# Editing an antibody Fv against a Rhizobium Rap1a domain protein

The target is a Rap1a immunity protein domain-containing protein from Rhizobium.

Target sequence, possibly a single domain: MSSIAVAVLLAVVTSKSPTGFTDAGLLIADCNSSSRQLVSGYVIGWLDKWNRDDFLARRGIAQSIPNVRAMTNWGYFGESVGVDICISPQLDPAKITGMFCDFLTHNPTLKDAPAEDVMNTFTRGNFLCDKQ

Starting Fv, with heavy (HC) and light (LC) chains each numbered sequentially: VH: EVKLEESGGGLVQPGGSMKLSCVASGITFSDRYMSWVRQSPEKGLEWVAEIRKELQNYATHYAASVKGRFTISRDDSKSSVYLQMNNLRPEDTGIYYCTTQPGRFFGIDYWGQGTSLTVSS VL: DIVLTQSPASLAVSLGQRATISCRASESLRFDLIDLLNWFQQRPGQPPKLLIYAASNLESGVPARFSGSGSGTDFSLNIHPMEEDDTAMYFCQQNYKVPYTFGGGTKLEIK

Predicted starting complex, target first:
């Protein structure tokens, strides 16, 4: 079992505590300062990771046909990484960052939440896929 | 100072049509979700429709009671939002407020003064 | 549609005392990390004015004597201390899902 797999299993057993490098409070501070570009970097990194995960989930489902169990397992991965959001590749990341900063600074009660969870909530609320 | 100024209300017969307009100033209109909320003594405050901004592909949503009859639209170059109302019914009578909010997780921070619509024979 | 039930329908409170208005939702208003319930004040002849958003966030320019609390399906607006200018109608509103429904309102008066 790899070191990464062991670390993930231990986190699941012990707690659902935040384990990310960044909390929302750090980003709130950056949104209100000359360091706003750091929030843009966070947003772009999160979106790039999401985009790759979305692609892998879709490909995994497609490559698993007609194996229903394998397709279902890839479906669960997709749900966990947020394939229910839709962000146009033409969107300017600076505009998304602006929206995220408005969200962060108007919800200071989220300051101790993991930034990745706050970003997930933000994207699901603002970019939910409703056209198939 | 933020201002939302509605126009286009009045008296109309059942089955008729009316178009409401709202001009915004003092905000960056293109960064705003725009909505219409109506108020009547019988039903109180009712959310009617919303139109989101370019980042959400100008997505629209409607109350079930108006879906198929009302169309919300916006023109960012004129800082304006519109509500086209067709096949009007007496229960559509009320004061129609133009409203705005910064985005999905916010409250409606600005309201217009309202324009009156009466649907009566 | 989500039904918001406000209580009481009418409330009279002495100057300086605490007014508490309740809003109960027919289903949870929790979107991940945020409870999507807002509070509005409406004075006669005026449009509503936002007081509280996301259950407990005080809108800019609203006096600190206003506060919101609660989660899930049960929410409260508190006004302490009660002042003459607080005589108005108060509405809760959910923006958890379409249609974004309002409560029936609570009339608040000085006793």
């Amino acid at each position: 079992m790899s070191s990464i797999a062991v670390a993930v299993l231990l986190a699941v057993v012990t707690s659902k505590s935040p384990t990310g490098f960044t909390d929302a409070g750090l980003l709130i501070a950056d949104c209100n300062s000359s360091s706003r570009q750091l929030v843009s970097g966070y947003v772009i990194g999160w979106l790039d990771k999401w985009n790759r995960d979305d692609f892998l989930a879709r490909r995994g489902i497609a490559q698993s046909i007609p194996n229903v169990r394998a397709m279902t397992n890839w479906g669960y991965f997709g749900e966990s990484v947020g394939v229910d959001i839709c962000i146009s590749p033409q969107l300017d990341p600076a505009k998304i960052t602006g929206m995220f900063c408005d969200f962060l600074t108007h919800n200071p009660t989220l300051k101790d939440a993991p930034a990745e969870d706050v970003m997930n909530t933000f994207t699901r609320g603002n970019f939910l896929c409703d056209k198939q | 100072e933020v201002k939302l100024e509605e126009s286009g209300g009045g008296l109309v017969q059942p089955g008729g049509s009316m178009k409401l307009s709202c001009v915004a100033s003092g905000i960056t209109f293109s960064d705003r979700y725009m909505s219409w909320v109506r108020q009547s003594p019988e039903k109180g405050l009712e959310w009617v429709a919303e139109i989101r901004k370019e980042l959400q592909n100008y997505a629209t949503h409607y109350a079930a009671s108006v879906k198929g009859r009302f169309t919300i639209s916006r023109d960012d170059s004129k800082s304006s939002v519109y509500l086209q109302m067709n096949n009007l019914r007496p229960e559509d009578t009320g004061i129609y407020y133009c409203t705005t909010q910064p985005g999905r997780f916010f409250g409606i921070d600005y309201w217009g003064q309202g324009t009156s619509l009466t649907v009566s024979s | 549609d989500i039904v918001l039930t406000q209580s009481p329908a009418s409330l009279a409170v002495s100057l300086g005392q605490r007014a508490t208005i309740s809003c109960r939702a027919s289903e949870s208003l929790r979107f991940d990390l945020i409870d999507l319930l807002n509070w509005f004040q409406q004075r006669p002849g005026q449009p509503p004015k936002l007081l509280i958003y996301a259950a407990s966030n005080l809108e800019s320019g609203v006096p600190a004597r206003f506060s919101g609390s609660g989660s899930g399906t049960d929410f409260s607006l508190n006004i302490h201390p009660m002042e003459e200018d607080d005589t108005a109608m108060y509405f809760c509103q959910q923006n958890y899902k379409v249609p974004y429904t309002f409560g029936g309102g609570t009339k608040l008066e000085i006793k």

Every structure and every change in binding described here is a computed prediction, not a measurement.

## HC L55R, F105Y and F106V

The first mutant changes HC L55 in CDR-H2, which rests against target L91, M99 and F127, and two CDR-H3 residues. HC F105 touches target F103, T121, F122 and G125, while HC F106 touches target D102, F103 and H106.

My read on these edits is a large loss in predicted affinity. The mutant cannot be placed reliably on the target, so contacts cannot tell us which edit is responsible. The starting design remains the baseline.

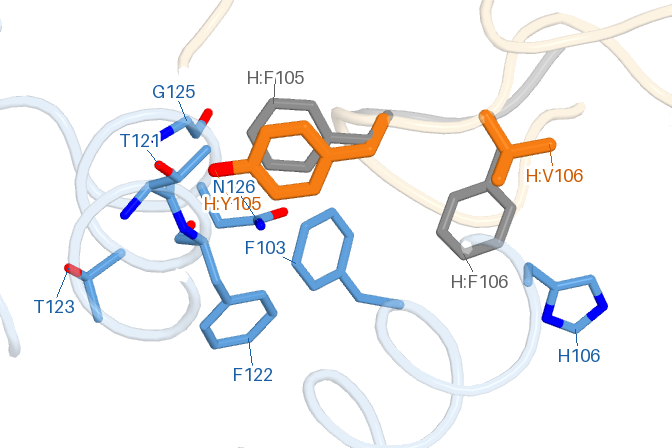
HC F105Y and F106V laid onto the earlier design's pose near target F103, H106 and T121, with old side chains gray, new ones orange and target residues blue. Only one of the repeated predictions is pictured each time, with dashes for its possible hydrogen bonds; the discussion ignores those that don't recur across predictions.

## HC L55V

This edit shortens the leucine lying against target L91, M99 and F127.

Predicted binding improves, and HC L55V joins the baseline. Valine keeps those neighbors and also meets target K95. A compact, branched side chain probably fits this largely hydrophobic patch more snugly.

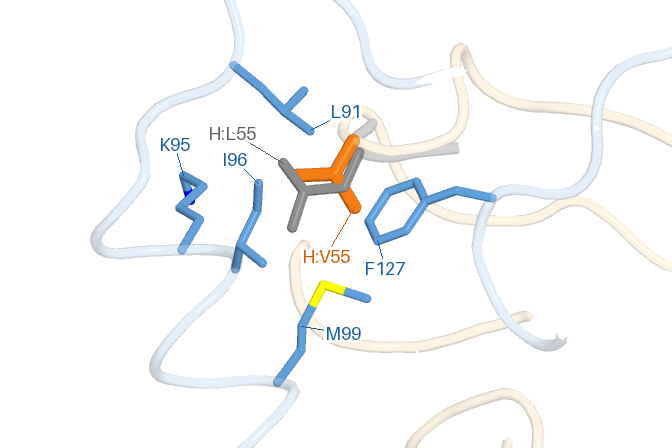
HC L55V among target L91, K95, M99 and F127.

## LC N57Q

LC N57, in CDR-L2, only grazes target H106 and N107. Glutamine extends its amide by one carbon.

Per the model, binding moves neither up nor down appreciably, and the baseline stands. LC Q57 hydrogen-bonds to target T109, but such a bond may do little more than replace one with water.

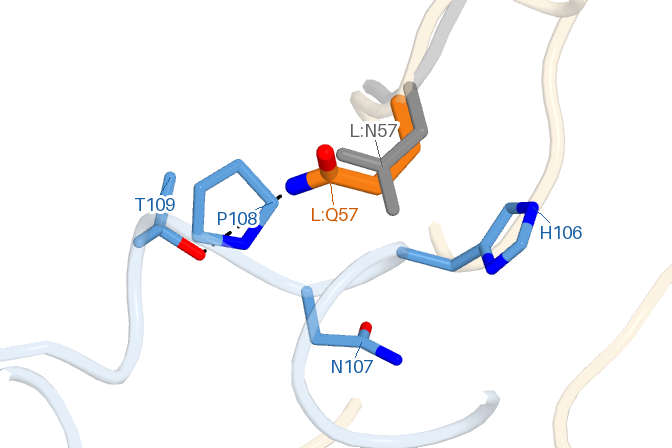
LC N57Q beside target H106, N107 and T109.

## HC F105Y and F106Y with LC F31V

Hydroxyls are added to HC F105, which contacts target F103, T121, F122 and G125, and HC F106, which contacts target D102 and H106. Valine replaces LC F31, a CDR-L1 ring lying on target T121, R124 and G125.

With these edits, the binder is predicted to rank far below the baseline, so they are dropped. No dependable structure of the complex emerges to explain the loss.

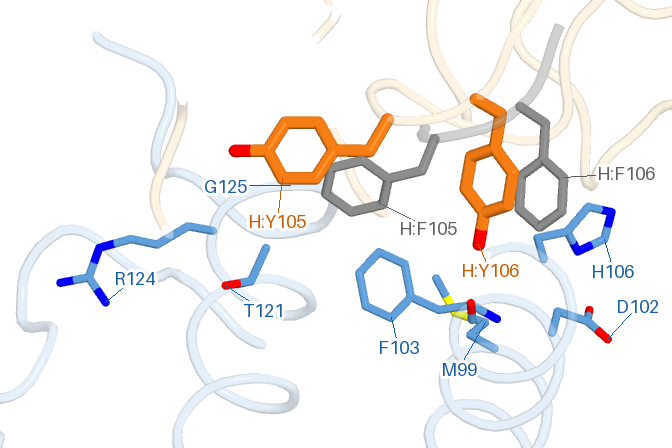
HC F105Y and F106Y with target D102, F103, H106 and T121.

## HC F106I with LC F31H and Y53F

HC F106 leans on target D102 and H106, and LC F31 on target T121, R124 and G125. The framework residue LC Y53 lies against target H106 and hydrogen-bonds to its backbone.

As long as these edits are included, the binder is expected to fall well short of the baseline, and none is kept. Its placement is uncertain. Losing two phenyl rings and a hydroxyl could cost both packing and hydrogen bonding, but the effects cannot be separated.

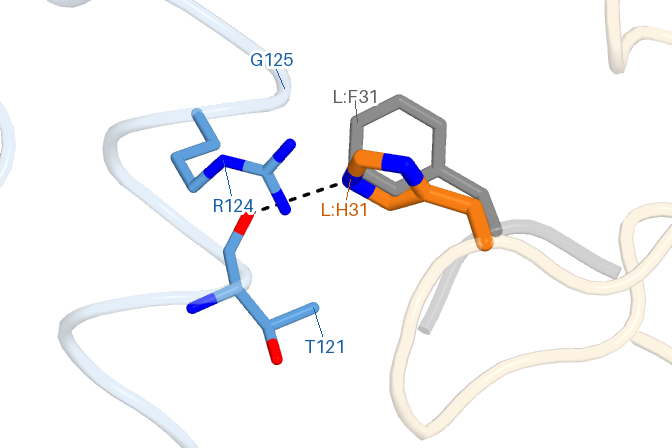
LC F31H with target T121, R124 and G125.

## HC F106Y with LC Y53R and N57K

All three positions surround target H106. HC F106 also touches target D102, LC Y53 bonds to the histidine's backbone, and LC N57 brushes target H106 and N107.

I read this as a loss in predicted affinity, leaving the baseline unchanged. HC Y106 stays against target H106 and bonds to the target D102 backbone. LC R53 bonds to target N107 and the H106 backbone, while LC K57 hardly reaches the histidine. The new hydrogen bonds may not repay the packing lost at LC 53 and between HC V55 and target K95.

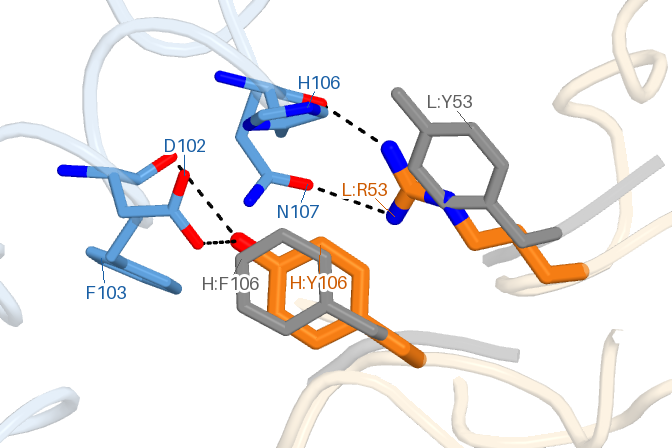
HC F106Y and LC Y53R around target D102, H106 and N107.

## HC R52G and F106T with LC F31L

HC R52, in CDR-H2, just skims target G125. HC F106 covers target D102 and H106, and LC F31 covers target T121, R124 and G125.

Modelled binding suffers badly, and the edits are discarded. HC G52 makes no lasting contact, HC T106 retains only target H106, and LC L31 only target R124. Nearby hydrogen bonds rearrange, and HC F105 loses target T121. Together, the smaller side chains probably leave the interface underpacked.

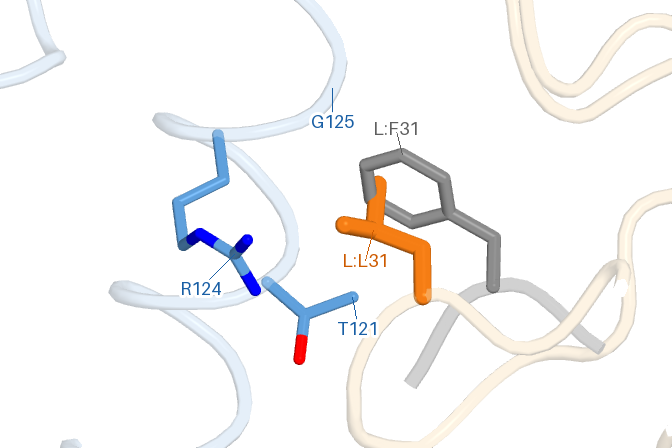
LC F31L near target T121, R124 and G125.

## HC K53N with LC Y53S and N57Q

HC K53, in CDR-H2, makes glancing contact with target M99. LC Y53 lies on target H106 and bonds to its backbone, while LC N57 grazes target H106 and N107.

According to the model, binding moves upward, and all three edits enter the baseline. HC N53 has no stable target partner, LC S53 hydrogen-bonds to target H106, and LC Q57 to target T109. Since LC N57Q alone is neutral, the gain probably comes from one of the other edits or from the combination.

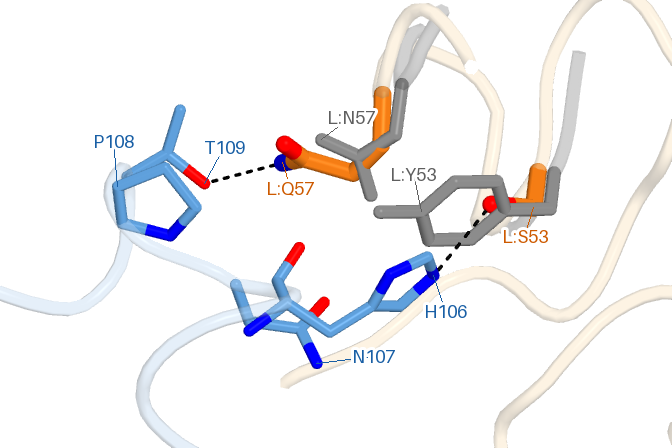
LC N57Q and Y53S beside target H106, N107 and T109.

## LC D35N

This edit removes a negative charge from a CDR-L1 residue with no persistent target contact.

With LC D35N, the binder ranks alongside the baseline in the prediction, so aspartate stays. Asparagine does not engage the target either, suggesting that this charge matters little.

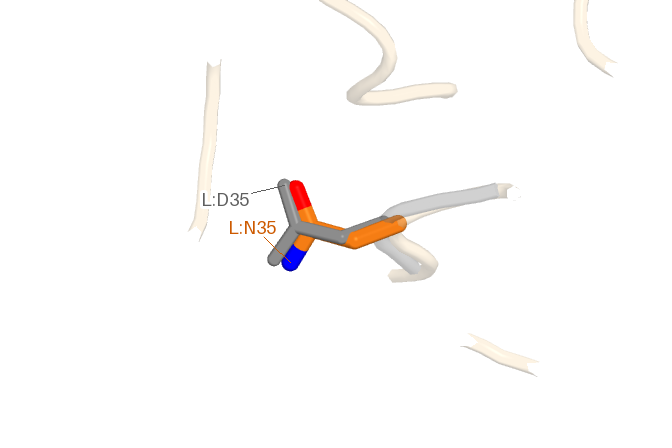
LC D35N, with no target residue close enough to draw.

## LC L36D

Next door, LC L36 also lacks a steady target partner. The edit trades its hydrophobic side chain for a short acidic one.

With aspartate included, the binder is expected to outbind the baseline, and LC L36D is carried forward. The contacts do not explain why. LC D36 gains no partner, HC F105 loses target F122, and target T121 loses its contact with LC F31 and its hydrogen bond with LC D32. An indirect effect on loop shape or charge is possible.

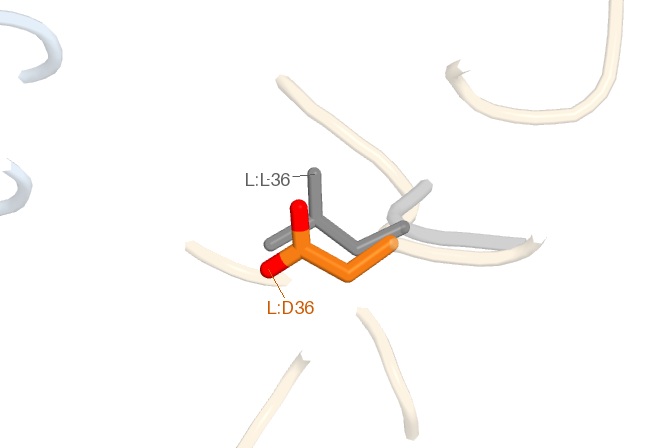
LC L36D, with no target residue within drawing range.

## HC F105T

HC F105 now sits against target F103, T121 and G125. Threonine is much smaller and more polar.

My read on HC F105T is a steep drop in predicted affinity, so phenylalanine stays. Threonine keeps target F103 and G125 and hydrogen-bonds to target N126, but leaves target T121. Among other shifts, HC V55 loses target M99 and LC S53 its bond to target H106. The added polar contacts apparently cannot replace the ring's hydrophobic bulk.

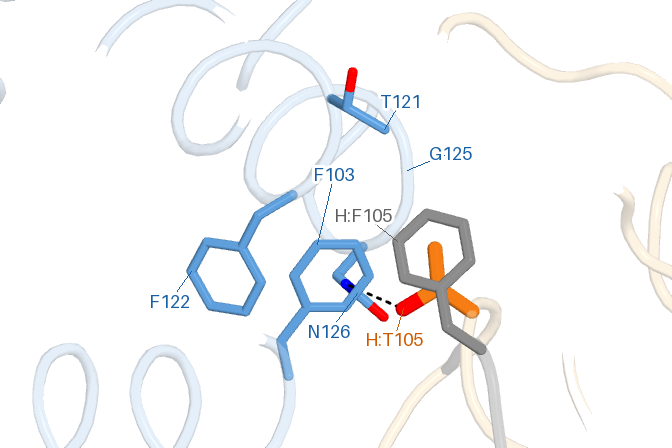
HC F105T among target F103, T121, G125 and N126.

## HC V55A, R104S and F105T

HC V55 touches target L91, K95, M99 and F127. In CDR-H3, HC R104 lies along target G125 and N126, and HC F105 against target F103, T121 and G125.

Computed binding suffers severely, and the baseline holds. HC A55 keeps only target L91 and F127. HC T105 and the HC S104 backbone bond to target N126, and new contacts appear elsewhere. Reduced packing is the likely problem, and HC F105T alone could account for a loss this large.

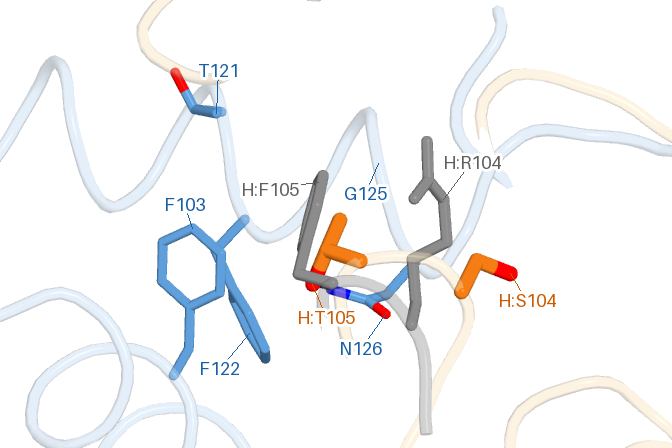
HC F105T and R104S near target F103, G125 and N126.

## LC F31M

LC F31 now rests on target R124 and G125. Methionine is also hydrophobic, but flexible.

Per the model, binding moves downward, and the edit is not kept. Methionine touches the same residues, so the difference may lie in how well a flat, rigid ring fits against an arginine and a glycine.

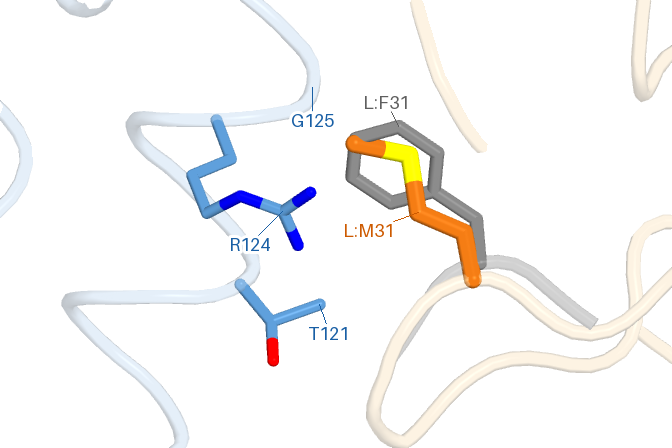
LC F31M beside target T121, R124 and G125.

## LC F31L

The same ring on target R124 and G125 becomes leucine, this time with no accompanying edits.

With LC F31L, the binder is predicted to rank below the baseline, which keeps its phenylalanine. Leucine holds target R124 but loses target G125, again suggesting that hydrophobicity is not enough without the ring's shape.

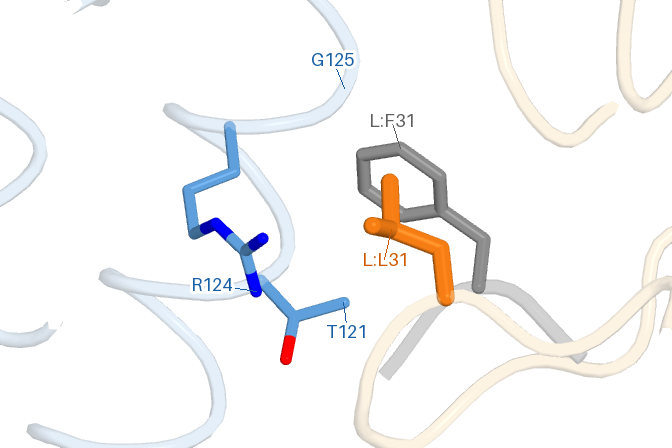
LC F31L beside target T121, R124 and G125.

## LC Q57N

LC Q57, hydrogen-bonded to target T109, reverts to the original asparagine.

With this reversion in place, the binder is expected to track the baseline closely, and glutamine stays. LC N57 bonds instead to target N107 and the H106 backbone. Either amide seems able to find comparable partners here.

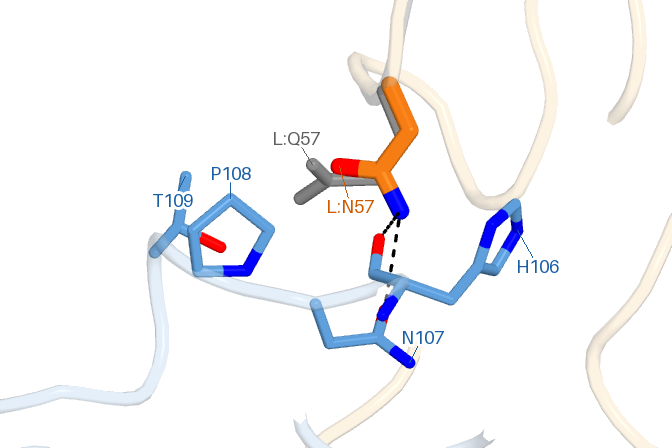
LC Q57N near target H106, N107 and T109.

## HC F106L

Leucine replaces the ring lying across target D102 and H106.

I read HC F106L as a large loss in predicted affinity, and it is dropped. Leucine retains only target H106, and new hydrogen bonds from HC Y33 and R104 to the target's G125–N126 segment do not compensate. A broad aromatic face is probably needed to span this stretch of helix.

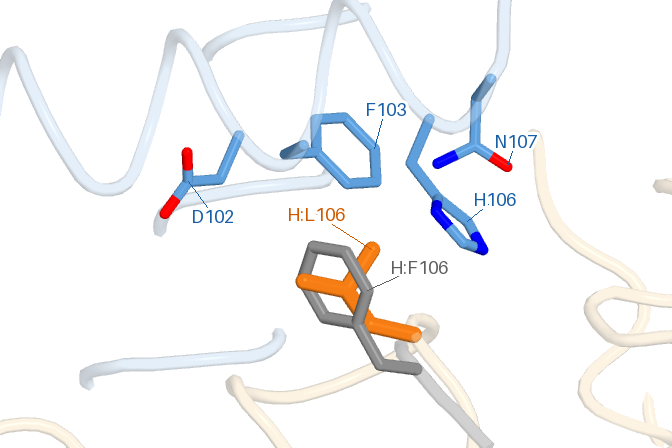
HC F106L with target D102, F103 and H106.

## The resulting design

The best design carries HC K53N and L55V with LC L36D, Y53S and N57Q, and is predicted to bind far better than the start.

Final sequence: VH: EVKLEESGGGLVQPGGSMKLSCVASGITFSDRYMSWVRQSPEKGLEWVAEIRNEVQNYATHYAASVKGRFTISRDDSKSSVYLQMNNLRPEDTGIYYCTTQPGRFFGIDYWGQGTSLTVSS VL: DIVLTQSPASLAVSLGQRATISCRASESLRFDLIDDLNWFQQRPGQPPKLLISAASQLESGVPARFSGSGSGTDFSLNIHPMEEDDTAMYFCQQNYKVPYTFGGGTKLEIK

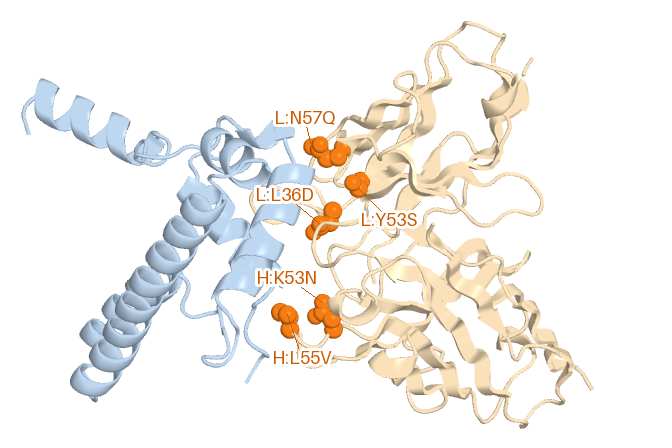
The whole final complex, with the target pale blue, the binder pale orange and side chains that differ from the start as orange spheres.

## What this target wants

The predictions favor an interface built on phenylalanines: HC F105 against target F103, T121 and G125, HC F106 across target D102 and H106, and LC F31 on target R124 and G125. At HC 55, they prefer compact, hydrophobic valine to leucine for the patch of target L91, K95, M99 and F127.

Around target H106 to T109, they favor neutral polar residues, with either amide at LC 57 and serine at LC 53, though that serine and HC N53 are supported only as part of a group. They also favor aspartate at LC 36, without any steady target contact. Modelled salt bridges from HC D31 to target K95 and LC D32 to target R124 remain untested by edits, as does the packing of LC L33 and I34.

Above all, the predictions argue against trading the three rings for smaller, flexible or polar side chains, even when new hydrogen bonds appear. Tyrosine at HC 105 or 106 and arginine or alanine at HC 55 also deserve caution, although each occurs only alongside other edits.